The target is the iron-sulfur cluster assembly protein CyaY from Buchnera aphidicola.

Target sequence: MHDIMFHKKIKKTLSTIEEVLNNNNKNIDFDYLLLDNMLEITFSNNKKIILTSQIFLKQLWIATSNQGYHLLYKKRTWICIRSKKTIKKILKKEFFIQTNYLFKLNLLNNI

Starting antibody Fv, with heavy (HC) and light (LC) chains each numbered sequentially: VH: QVQLQQSGSELVRPGASVKLSCKASGYTYTSNIAHWVKQRPGQGLEWIGTIFIFFGLTYYDEKFKNKATLTVDTSSSTAFMQLSSLTSEDSAVYFCTRPFRKRRSKVAREYWGQGTLVTVSA VL: QAVVTQESALTTSPGETVTLTCRSSTGAVAEVYSVNWVQEKPDHFFTGLIGDTSTRYPGVPARFSGSLIGHKAALTITGAQTEDESVYFCALVLSSIKVFGGGTKLTVL

Modelled complex:
């Protein structure tokens, strides 16, 4: 993947996740910051999810309260190298653990 | 009331090393990014590098890869930059900048430290 | 890598609208970069103004706005004031890498 395409996909991916957060924040106490191409999500219990790119490996890195994930973009989606999980699966689990609420995640089907 | 307090000015000899600090205070919310910036007199700003705390991930401008080393002490909320093998070209004011967002605020702010003057003199 | 170019100096008058620009040597700013704008006042006093291209930081006067114009980033001051006399830097942010422009000295007469 060329550098420009990688940066575009990261930017699109993070903005899509931001849109999911905005669509789910009416009744759930969490905050987020998207700045300098890093997305940080903070829950009311002070647990976090942090998403950023690793430029040299062309990877998306996700840190949750319990685990880190390194994802490659393959077959039009981000897939964890080790666990084979998608972004949707990773975030579905973590959002539920931290909030006890099932987020509407349909926007994450194609990333 | 967020402040980034940087360490005091340094007068050092060529070939030495110096470790600069940047302590965040007056805030209750997390910051996972610290950037370091160089400014020589009458010149623009040069980005040196960035550290991401939770990943232990550092990025350096190519010019500074063998000059600067970025670290963080999370218990004291202090970011550090060590400059090694100093030359006269390293004489500058060095800034740290860190974004912070107060809980329930919709937008971050980018805070800048006051700068640390480093003078390399024979 | 990329060279970021800003006007070296601009002059305006109180009440006028002025636009500062920021371009990359490697092409269009819009699709790839986030753009930060920072103000430097005398004695190395830096204040962030705009993040993520167009997001005004809390406490920054509404007369400051960030945008994209063509292939460039822009900082527009609508109704410039004498206290806006400063040096303004842009930074192009690509993932975790920043590249600063040379700064624009704005004079308000």
């Amino acid at each position: 993947m060329h550098d420009i395409m990688f940066h575009k996909k990261i930017k699109k991916t993070l903005s899509t996740i931001e849109e999911v957060l905005n669509n789910n924040n009416k009744n759930i106490d969490f905050d987020y910051l998207l700045l300098d191409n890093m997305l940080e999500i903070t829950f009311s219990n002070n647990k976090k999810i942090i998403l950023t790119s690793q430029i040299f490996l062309k990877q998306l890195w996700i840190a949750t309260s319990n685990q880190g994930y390194h994802l490659l973009y393959k077959k039009r989606t981000w897939i964890c190298i080790r666990s084979k999980k998608t972004i949707k699966k990773i975030l579905k689990k973590e959002f539920f653990i931290q909030t006890n609420y099932l987020f509407k995640l349909n926007l994450l089907n194609n990333i | 009331q967020v402040q980034l307090q940087q360490s005091g000015s340094e007068l050092v000899r060529p070939g030495a090393s110096v470790k600069l600090s940047c302590k965040a205070s007056g805030y209750t919310y997390t910051s996972n990014i610290a950037h370091w910036v160089k400014q020589r007199p009458g010149q623009g700003l040069e980005w040196i590098g960035t550290i991401f705390i939770f990943f232990g991930l550092t990025y350096y401008d190519e010019k500074f890869k063998n000059k600067a080393t970025l670290t963080v002490d999370t218990s004291s909320s202090t970011a550090f930059m060590q400059l090694s093998s100093l030359t006269s070209e390293d004489s500058a004011v060095y800034f740290c900048t860190r974004p912070f967002r107060k809980r329930r605020s919709k937008v971050a702010r980018e805070y800048w430290g006051q700068g640390t003057l480093v003078t390399v003199s024979a | 890598q990329a060279v970021v170019t800003q006007e070296s100096a601009l002059t305006t008058s109180p009440g006028e609208t002025v636009t500062l620009t920021c371009r990359s040597s490697t092409g269009a700013v819009a699709e790839v970069y986030s753009v930060n704008w920072v103000q430097e006042k005398p004695d190395h006093f830096f204040t962030g103004l705009i993040g993520d291209t167009s997001t005004r930081y809390p406490g920054v006067p509404a007369r400051f706005s960030g945008s994209l114009i063509g292939h460039k980033a822009a900082l527009t001051i609508t109704g410039a004031q004498t206290e806006d006399e400063s040096v303004y830097f842009c930074a192009l942010v690509l993932s975790s890498i920043k590249v600063f422009g040379g700064g624009t000295k704005l004079t308000v007469l």

All structures and effects described here are a model's predictions, plausible but untested by experiment.

The first step makes the swaps LC A30E and LC Y33W in CDR-L1, and predicted binding is essentially unchanged. LC A30 has a backbone hydrogen bond to target K11, whereas the glutamate only grazes target I4 and K8. The backbone of neighboring LC E31 takes over that bond, which may explain the even trade. At LC 33, either ring merely brushes target K11. The starting sequence remains the working design.

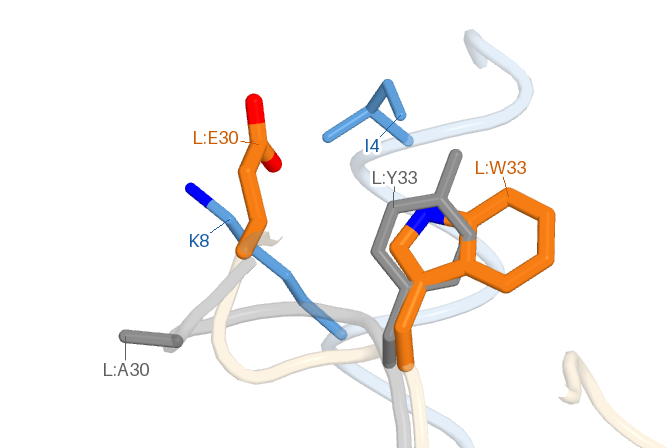
LC A30E and LC Y33W near target I4 and K8, with old side chains gray, new ones orange and target residues blue. Only one of the repeated predictions is pictured each time, with dashes for its possible hydrogen bonds; some don't hold up in repeat predictions, and the text doesn't count them.

With HC F52L and HC L57G in CDR-H2, predicted binding is weaker. In the working design, HC F52 rests against target M38 and HC L57 against target W61. Both swaps remove hydrophobic surface, a plausible cost, but the variant cannot be placed reliably on the target, so its contacts are unknown. Neither swap is kept.

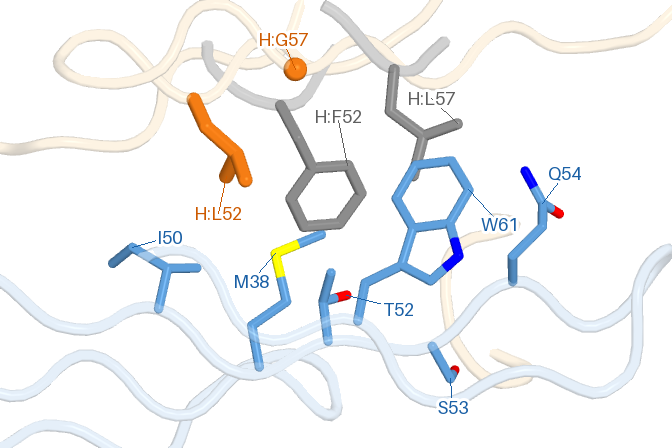
HC F52L and HC L57G, with target residues including M38, I50 and W61.

The single swap HC R101K in CDR-H3 is computed to be favorable. Lysine preserves the arginine's salt bridge to target D31, its hydrogen bond to the Y32 backbone and its packing against L33. Elsewhere, HC I33 gains contact with target L35, HC F52 meets target N37, and HC E110 no longer sits near the like charge of target D36, while some hydrogen bonds come and go. The slimmer cation may let the interface settle better without giving up the charge pair. HC K101 enters the working design.

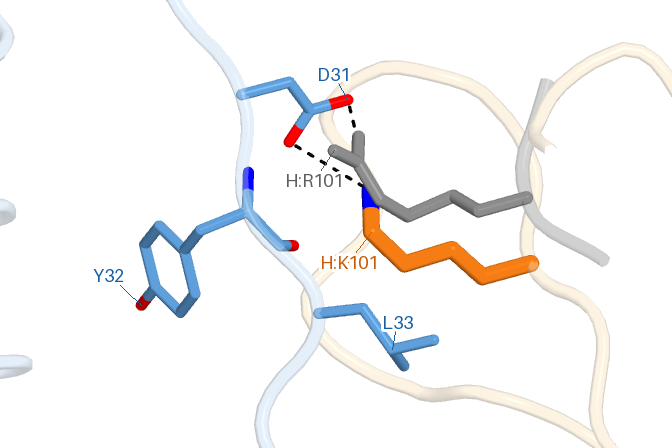
HC R101K beside target D31, Y32 and L33.

Pairing HC L57Y with LC S95G in CDR-L3 reduces predicted binding. The leucine lies against target Q54 and W61, but the tyrosine finds no lasting contact. LC S95 hydrogen-bonds to target H7 and D36 and packs against N37 and I55; glycine, with no hydroxyl and a more flexible backbone, only skims this patch. Either loss could be responsible, and both swaps are dropped.

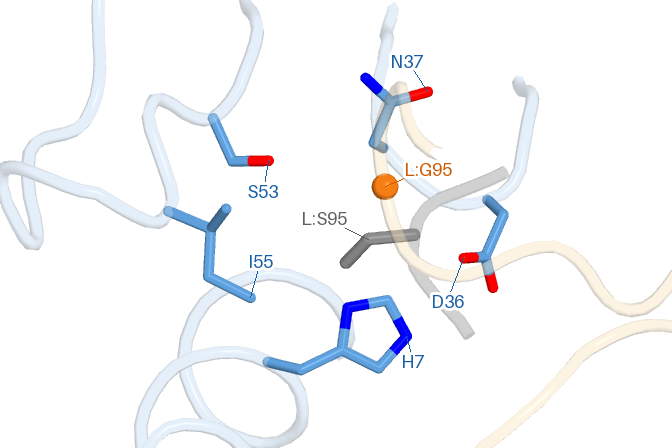
LC S95G with target H7, D36, N37, S53 and I55.

Next come HC L57D and, in CDR-L1, LC S34W, and predicted binding is much weaker. Aspartate puts a charge where leucine offered a nonpolar surface, and it hardly reaches target W61. The tryptophan replaces a serine that made little contact and presses against target K11, L34 and N37. The antibody shifts, losing HC packing against target L35, N37 and M38. The added bulk may be displacing it, although the swaps cannot be judged separately. The working design stands.

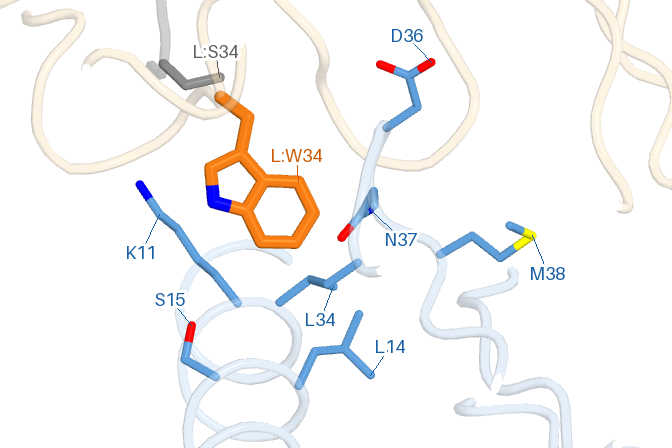
LC S34W among target residues including K11, L34 and N37.

The combination of HC I33N in CDR-H1 and HC F54L in CDR-H2 is computed to be unfavorable. Isoleucine covers target L35 and M38, while the polar asparagine retains only M38. Likewise, phenylalanine spans target I50 and A63, while the smaller leucine retains only I50. Poorer coverage of these nonpolar strand residues is a likely cause, and the pair is set aside.

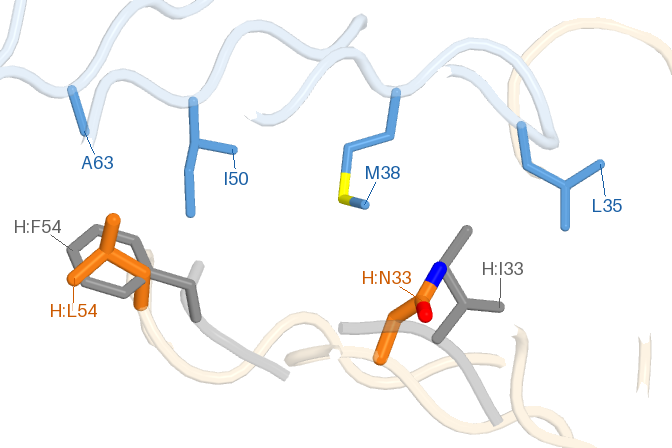
HC F54L and HC I33N with target L35, M38, I50 and A63.

HC L57F together with LC S96Q in CDR-L3 leaves predicted binding about the same. Phenylalanine gives up the leucine's packing against target Q54 and W61. At LC 96, serine hydrogen-bonds to target D36 and N37, whereas the longer glutamine bonds to the D36 backbone and T52. LC S95 also gains a bond to target S53. Gains and losses may cancel, and neither swap is carried forward.

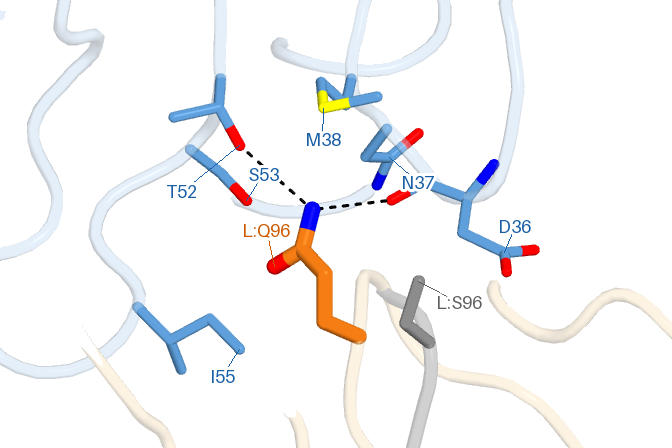
LC S96Q near target residues including D36, N37 and T52.

After LC S34T in CDR-L1 and LC I97Y in CDR-L3, predicted binding is stronger. LC 34 stays at the fringe of the interface, near target D36. At LC 97, an isoleucine that only brushed target I55 becomes a tyrosine that lies against Q54, I55 and F56 and hydrogen-bonds to Q54. A ring bearing a hydroxyl suits such a mixed polar and hydrophobic patch. The contacts point to the tyrosine, though it is not tested alone. Both swaps join the working design.

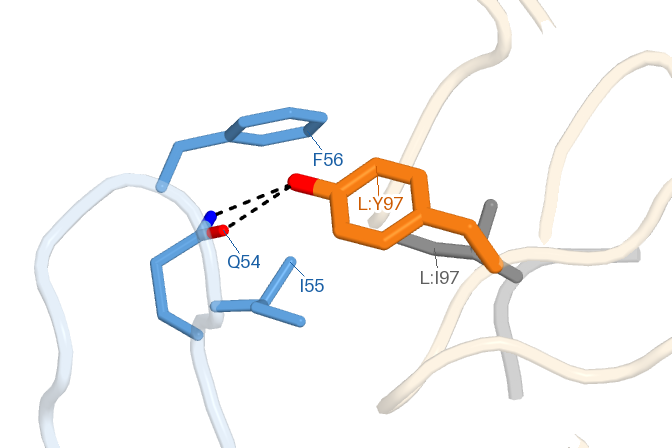
LC I97Y with target Q54, I55 and F56, the old binder overlaid on the new pose.

When CDR-H2 receives HC F55K and HC L57A, predicted binding is sharply reduced. HC F55 spreads across target K48, I50, A63 and T64, and HC L57 touches target W61. Neither replacement holds any steady contact. Lysine lacks the flat face of the ring and may be repelled by target K48, while alanine is probably too short to reach its partner. Both are discarded.

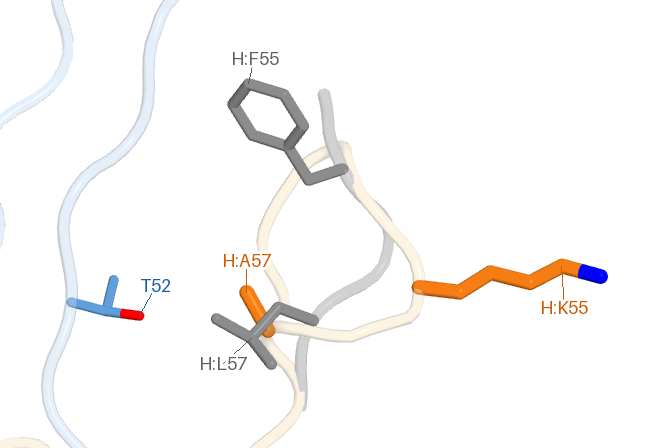
HC F55K and HC L57A with target T52, the old binder overlaid on the new pose.

A step combining HC L57T with LC Y57H in CDR-L2 is computed to be strongly unfavorable. The shorter, more polar threonine keeps just a trace of the leucine's contact with target W61. LC 57 does not engage the target as either residue. Lost packing may contribute, but the contacts do not explain so large a drop. The working design is left as it is.

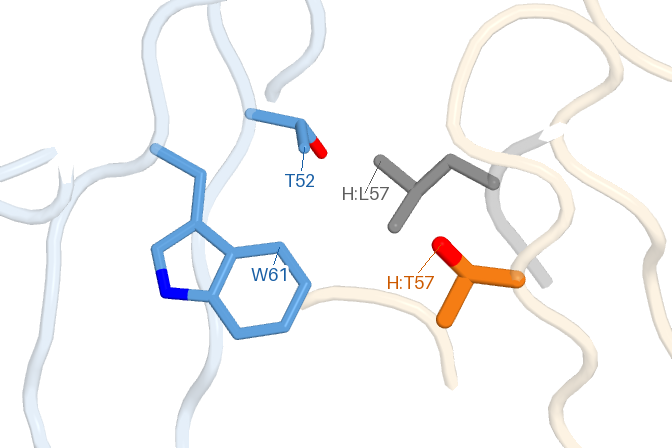
HC L57T beside target T52 and W61.

HC L57M with LC S95G gives weaker predicted binding. Methionine is hydrophobic but flexible, and it only grazes target T52 and W61, where leucine packed against W61. LC S95 by now hydrogen-bonds to target N37, S53 and I55, and glycine loses that network. Both steps containing this glycine fare worse, which suggests that the serine matters, though each also alters HC 57. Neither swap is retained.

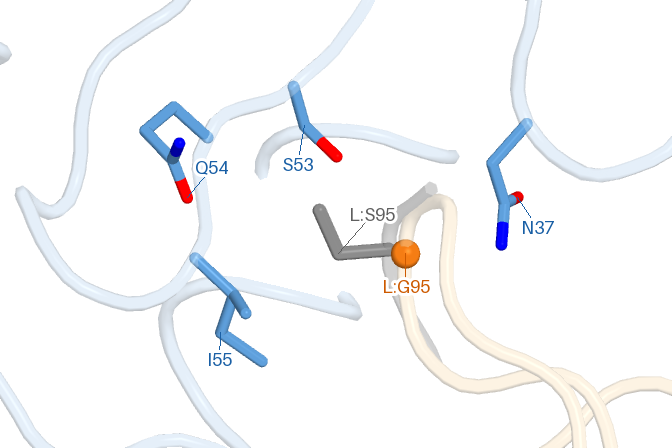
LC S95G with target N37, S53, Q54 and I55.

With HC N32S and HC A34L in CDR-H1, predicted binding is improved. The asparagine already hydrogen-bonds to target E40, but serine does so through both side chain and backbone, and it also touches target K48. Neighboring HC S31 gains a bond to target E40 too. The smaller residue may let the loop draw closer around the carboxylate. HC 34 has no stable target contact before or after, so any contribution from it is presumably indirect. The working design takes both swaps.

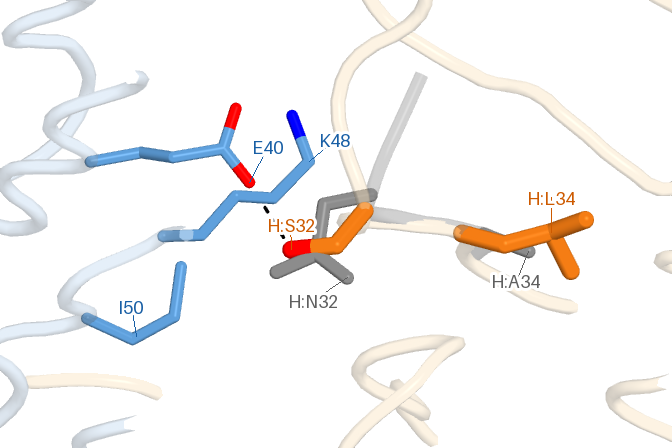
HC N32S and HC A34L with target E40, K48 and I50.

Swapping in LC S95A and LC Y97R in CDR-L3 is computed to be unfavorable. Alanine still rests against target I55 and gains a backbone bond to D36, but it loses the serine's bonds to S53 and I55. Arginine gives up the tyrosine's hold on target Q54 and scarcely meets F56. The antibody shifts, consistent with a looser grip on this stretch, and the swaps are dropped.

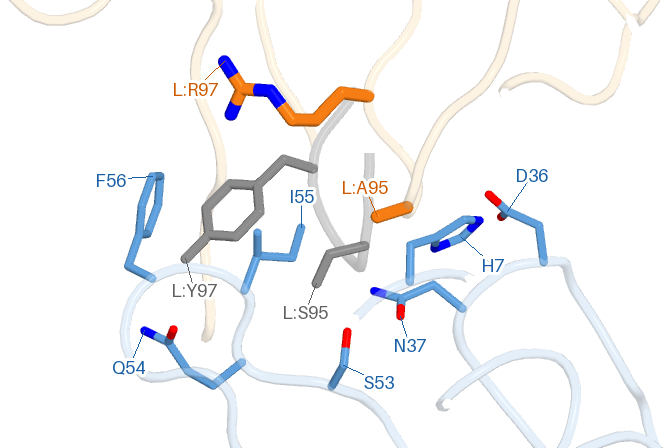
LC S95A and LC Y97R near target residues including S53, Q54, I55 and F56.

LC Y33F and LC S95R together make predicted binding far weaker. LC 33 remains marginal with either ring. The arginine lies against target H7 and I55 but makes none of the serine's hydrogen bonds. The binding pose moves, and HC S31 loses its bond to target E40. A long, charged side chain probably fits poorly where a small hydroxyl meets the target backbone. The working design stays the same.

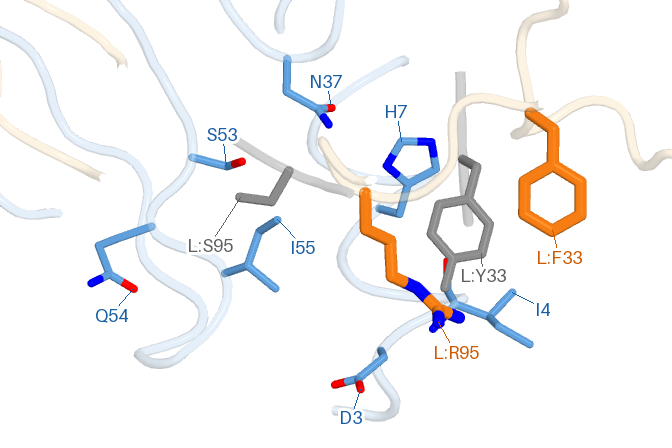
LC S95R and LC Y33F with target residues including H7, S53 and I55.

For HC F52W plus LC Y33V, predicted binding is reduced. Tryptophan contacts target M38, I50 and T52 just as phenylalanine does, and LC 33 only skims target H7 in both designs. Elsewhere, HC Y29 loses a hydrogen bond to target T42, and HC Y59 loses packing against target T52. The larger ring may crowd its neighbors, but the direct contacts offer no clear explanation. The pair is not kept.

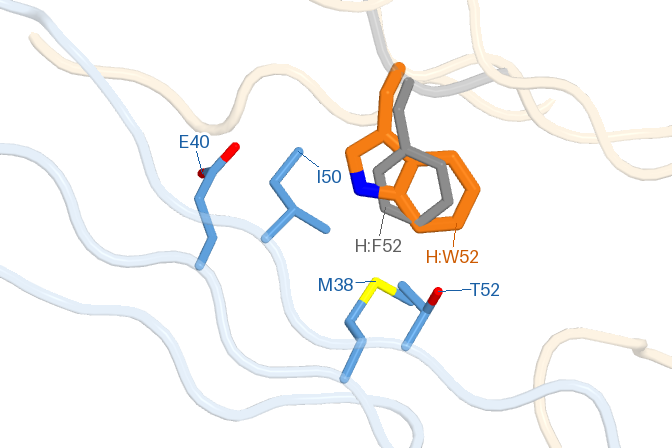
HC F52W beside target M38, E40, I50 and T52.

At the same positions, HC F52E and LC Y33H are computed to be highly unfavorable. Glutamate keeps contact with target M38 and T52 but loses I50, and histidine lacks even the tyrosine's faint touch on target H7. The antibody shifts, and the bonds from HC S32 to target E40 disappear. A likely reason is the cost of placing a negative charge on a largely nonpolar patch near that acidic residue. Both swaps are rejected.

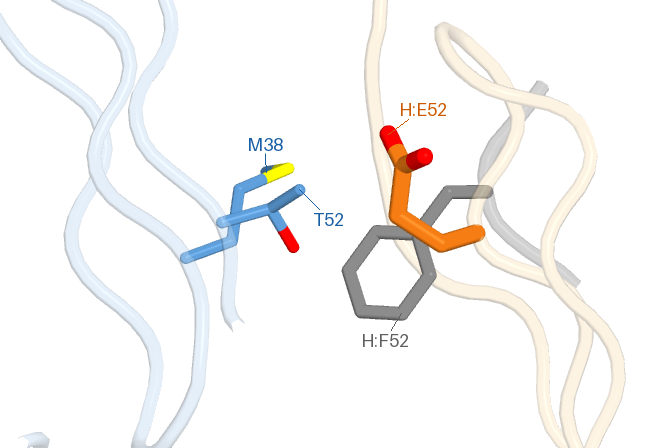
HC F52E with target M38 and T52, the old binder overlaid on the new pose.

With HC E110I in CDR-H3 and LC V32L in CDR-L1, predicted binding is stronger. The valine touches target I4 and has a backbone bond to H7; the longer leucine loses that bond but packs against both D3 and I4 on the target's helix. HC E110 has no steady contact at this point, and isoleucine just brushes target L35. Wider helix contact and removal of an acid near an acidic surface could each help, but these modest changes do not settle the cause. Both swaps are adopted.

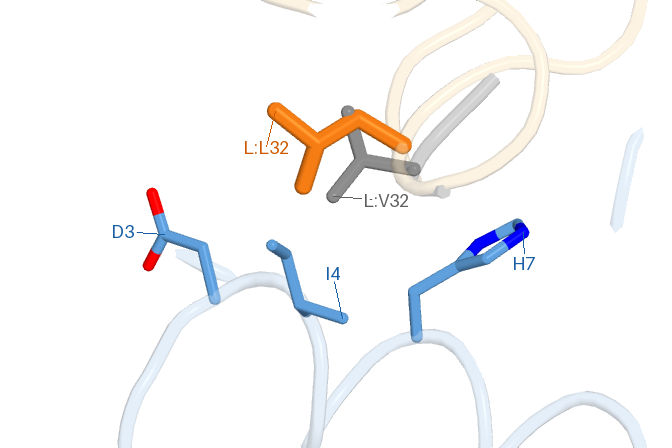
LC V32L with target D3, I4 and H7.

This working design is the best overall, with predicted binding much stronger than at the start. It carries HC N32S, A34L, R101K and E110I, along with LC V32L, S34T and I97Y.

Final sequence: VH: QVQLQQSGSELVRPGASVKLSCKASGYTYTSSILHWVKQRPGQGLEWIGTIFIFFGLTYYDEKFKNKATLTVDTSSSTAFMQLSSLTSEDSAVYFCTRPFKKRRSKVARIYWGQGTLVTVSA VL: QAVVTQESALTTSPGETVTLTCRSSTGAVAELYTVNWVQEKPDHFFTGLIGDTSTRYPGVPARFSGSLIGHKAALTITGAQTEDESVYFCALVLSSYKVFGGGTKLTVL

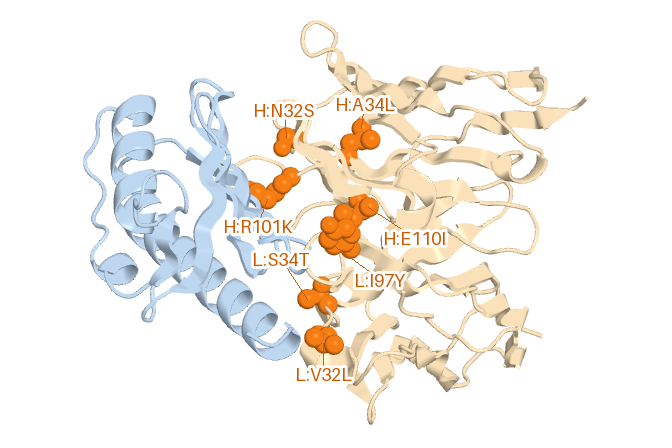
The final complex, with the target pale blue, the binder pale orange and side chains that differ from the start as orange spheres.

Against this target, the predictions favor hydrophobic cover for the exposed strands. HC I33 and F52 sit over target M38, HC F52 and F55 over target I50, and HC F54 against target K48. Phenylalanine is the preferred residue among those tried at HC 52, 54 and 55. Leucine is the safest choice at HC 57, facing target W61, although that position is never varied alone and a design with phenylalanine there holds level.

Around this core, the predictions favor closely matched polar partners. HC K101 and R103 supply positive charge for target D31 and D29, as LC K98 does for target D36. Small hydroxyl side chains suit HC 31 and 32 beside target E40, and LC 95 beside target S53 and I55. Tyrosine at LC 97 fits target Q54 and F56, and leucine at LC 32 meets the helix at target D3 and I4.

The computed outcomes argue against putting charges into the hydrophobic CDR-H2 positions, trimming the nonpolar side chains that cover the strands, replacing LC S95, or adding a bulky ring at LC 34. Only HC R101K is tested in isolation, so the other preferences are inferences from paired swaps and modelled contacts.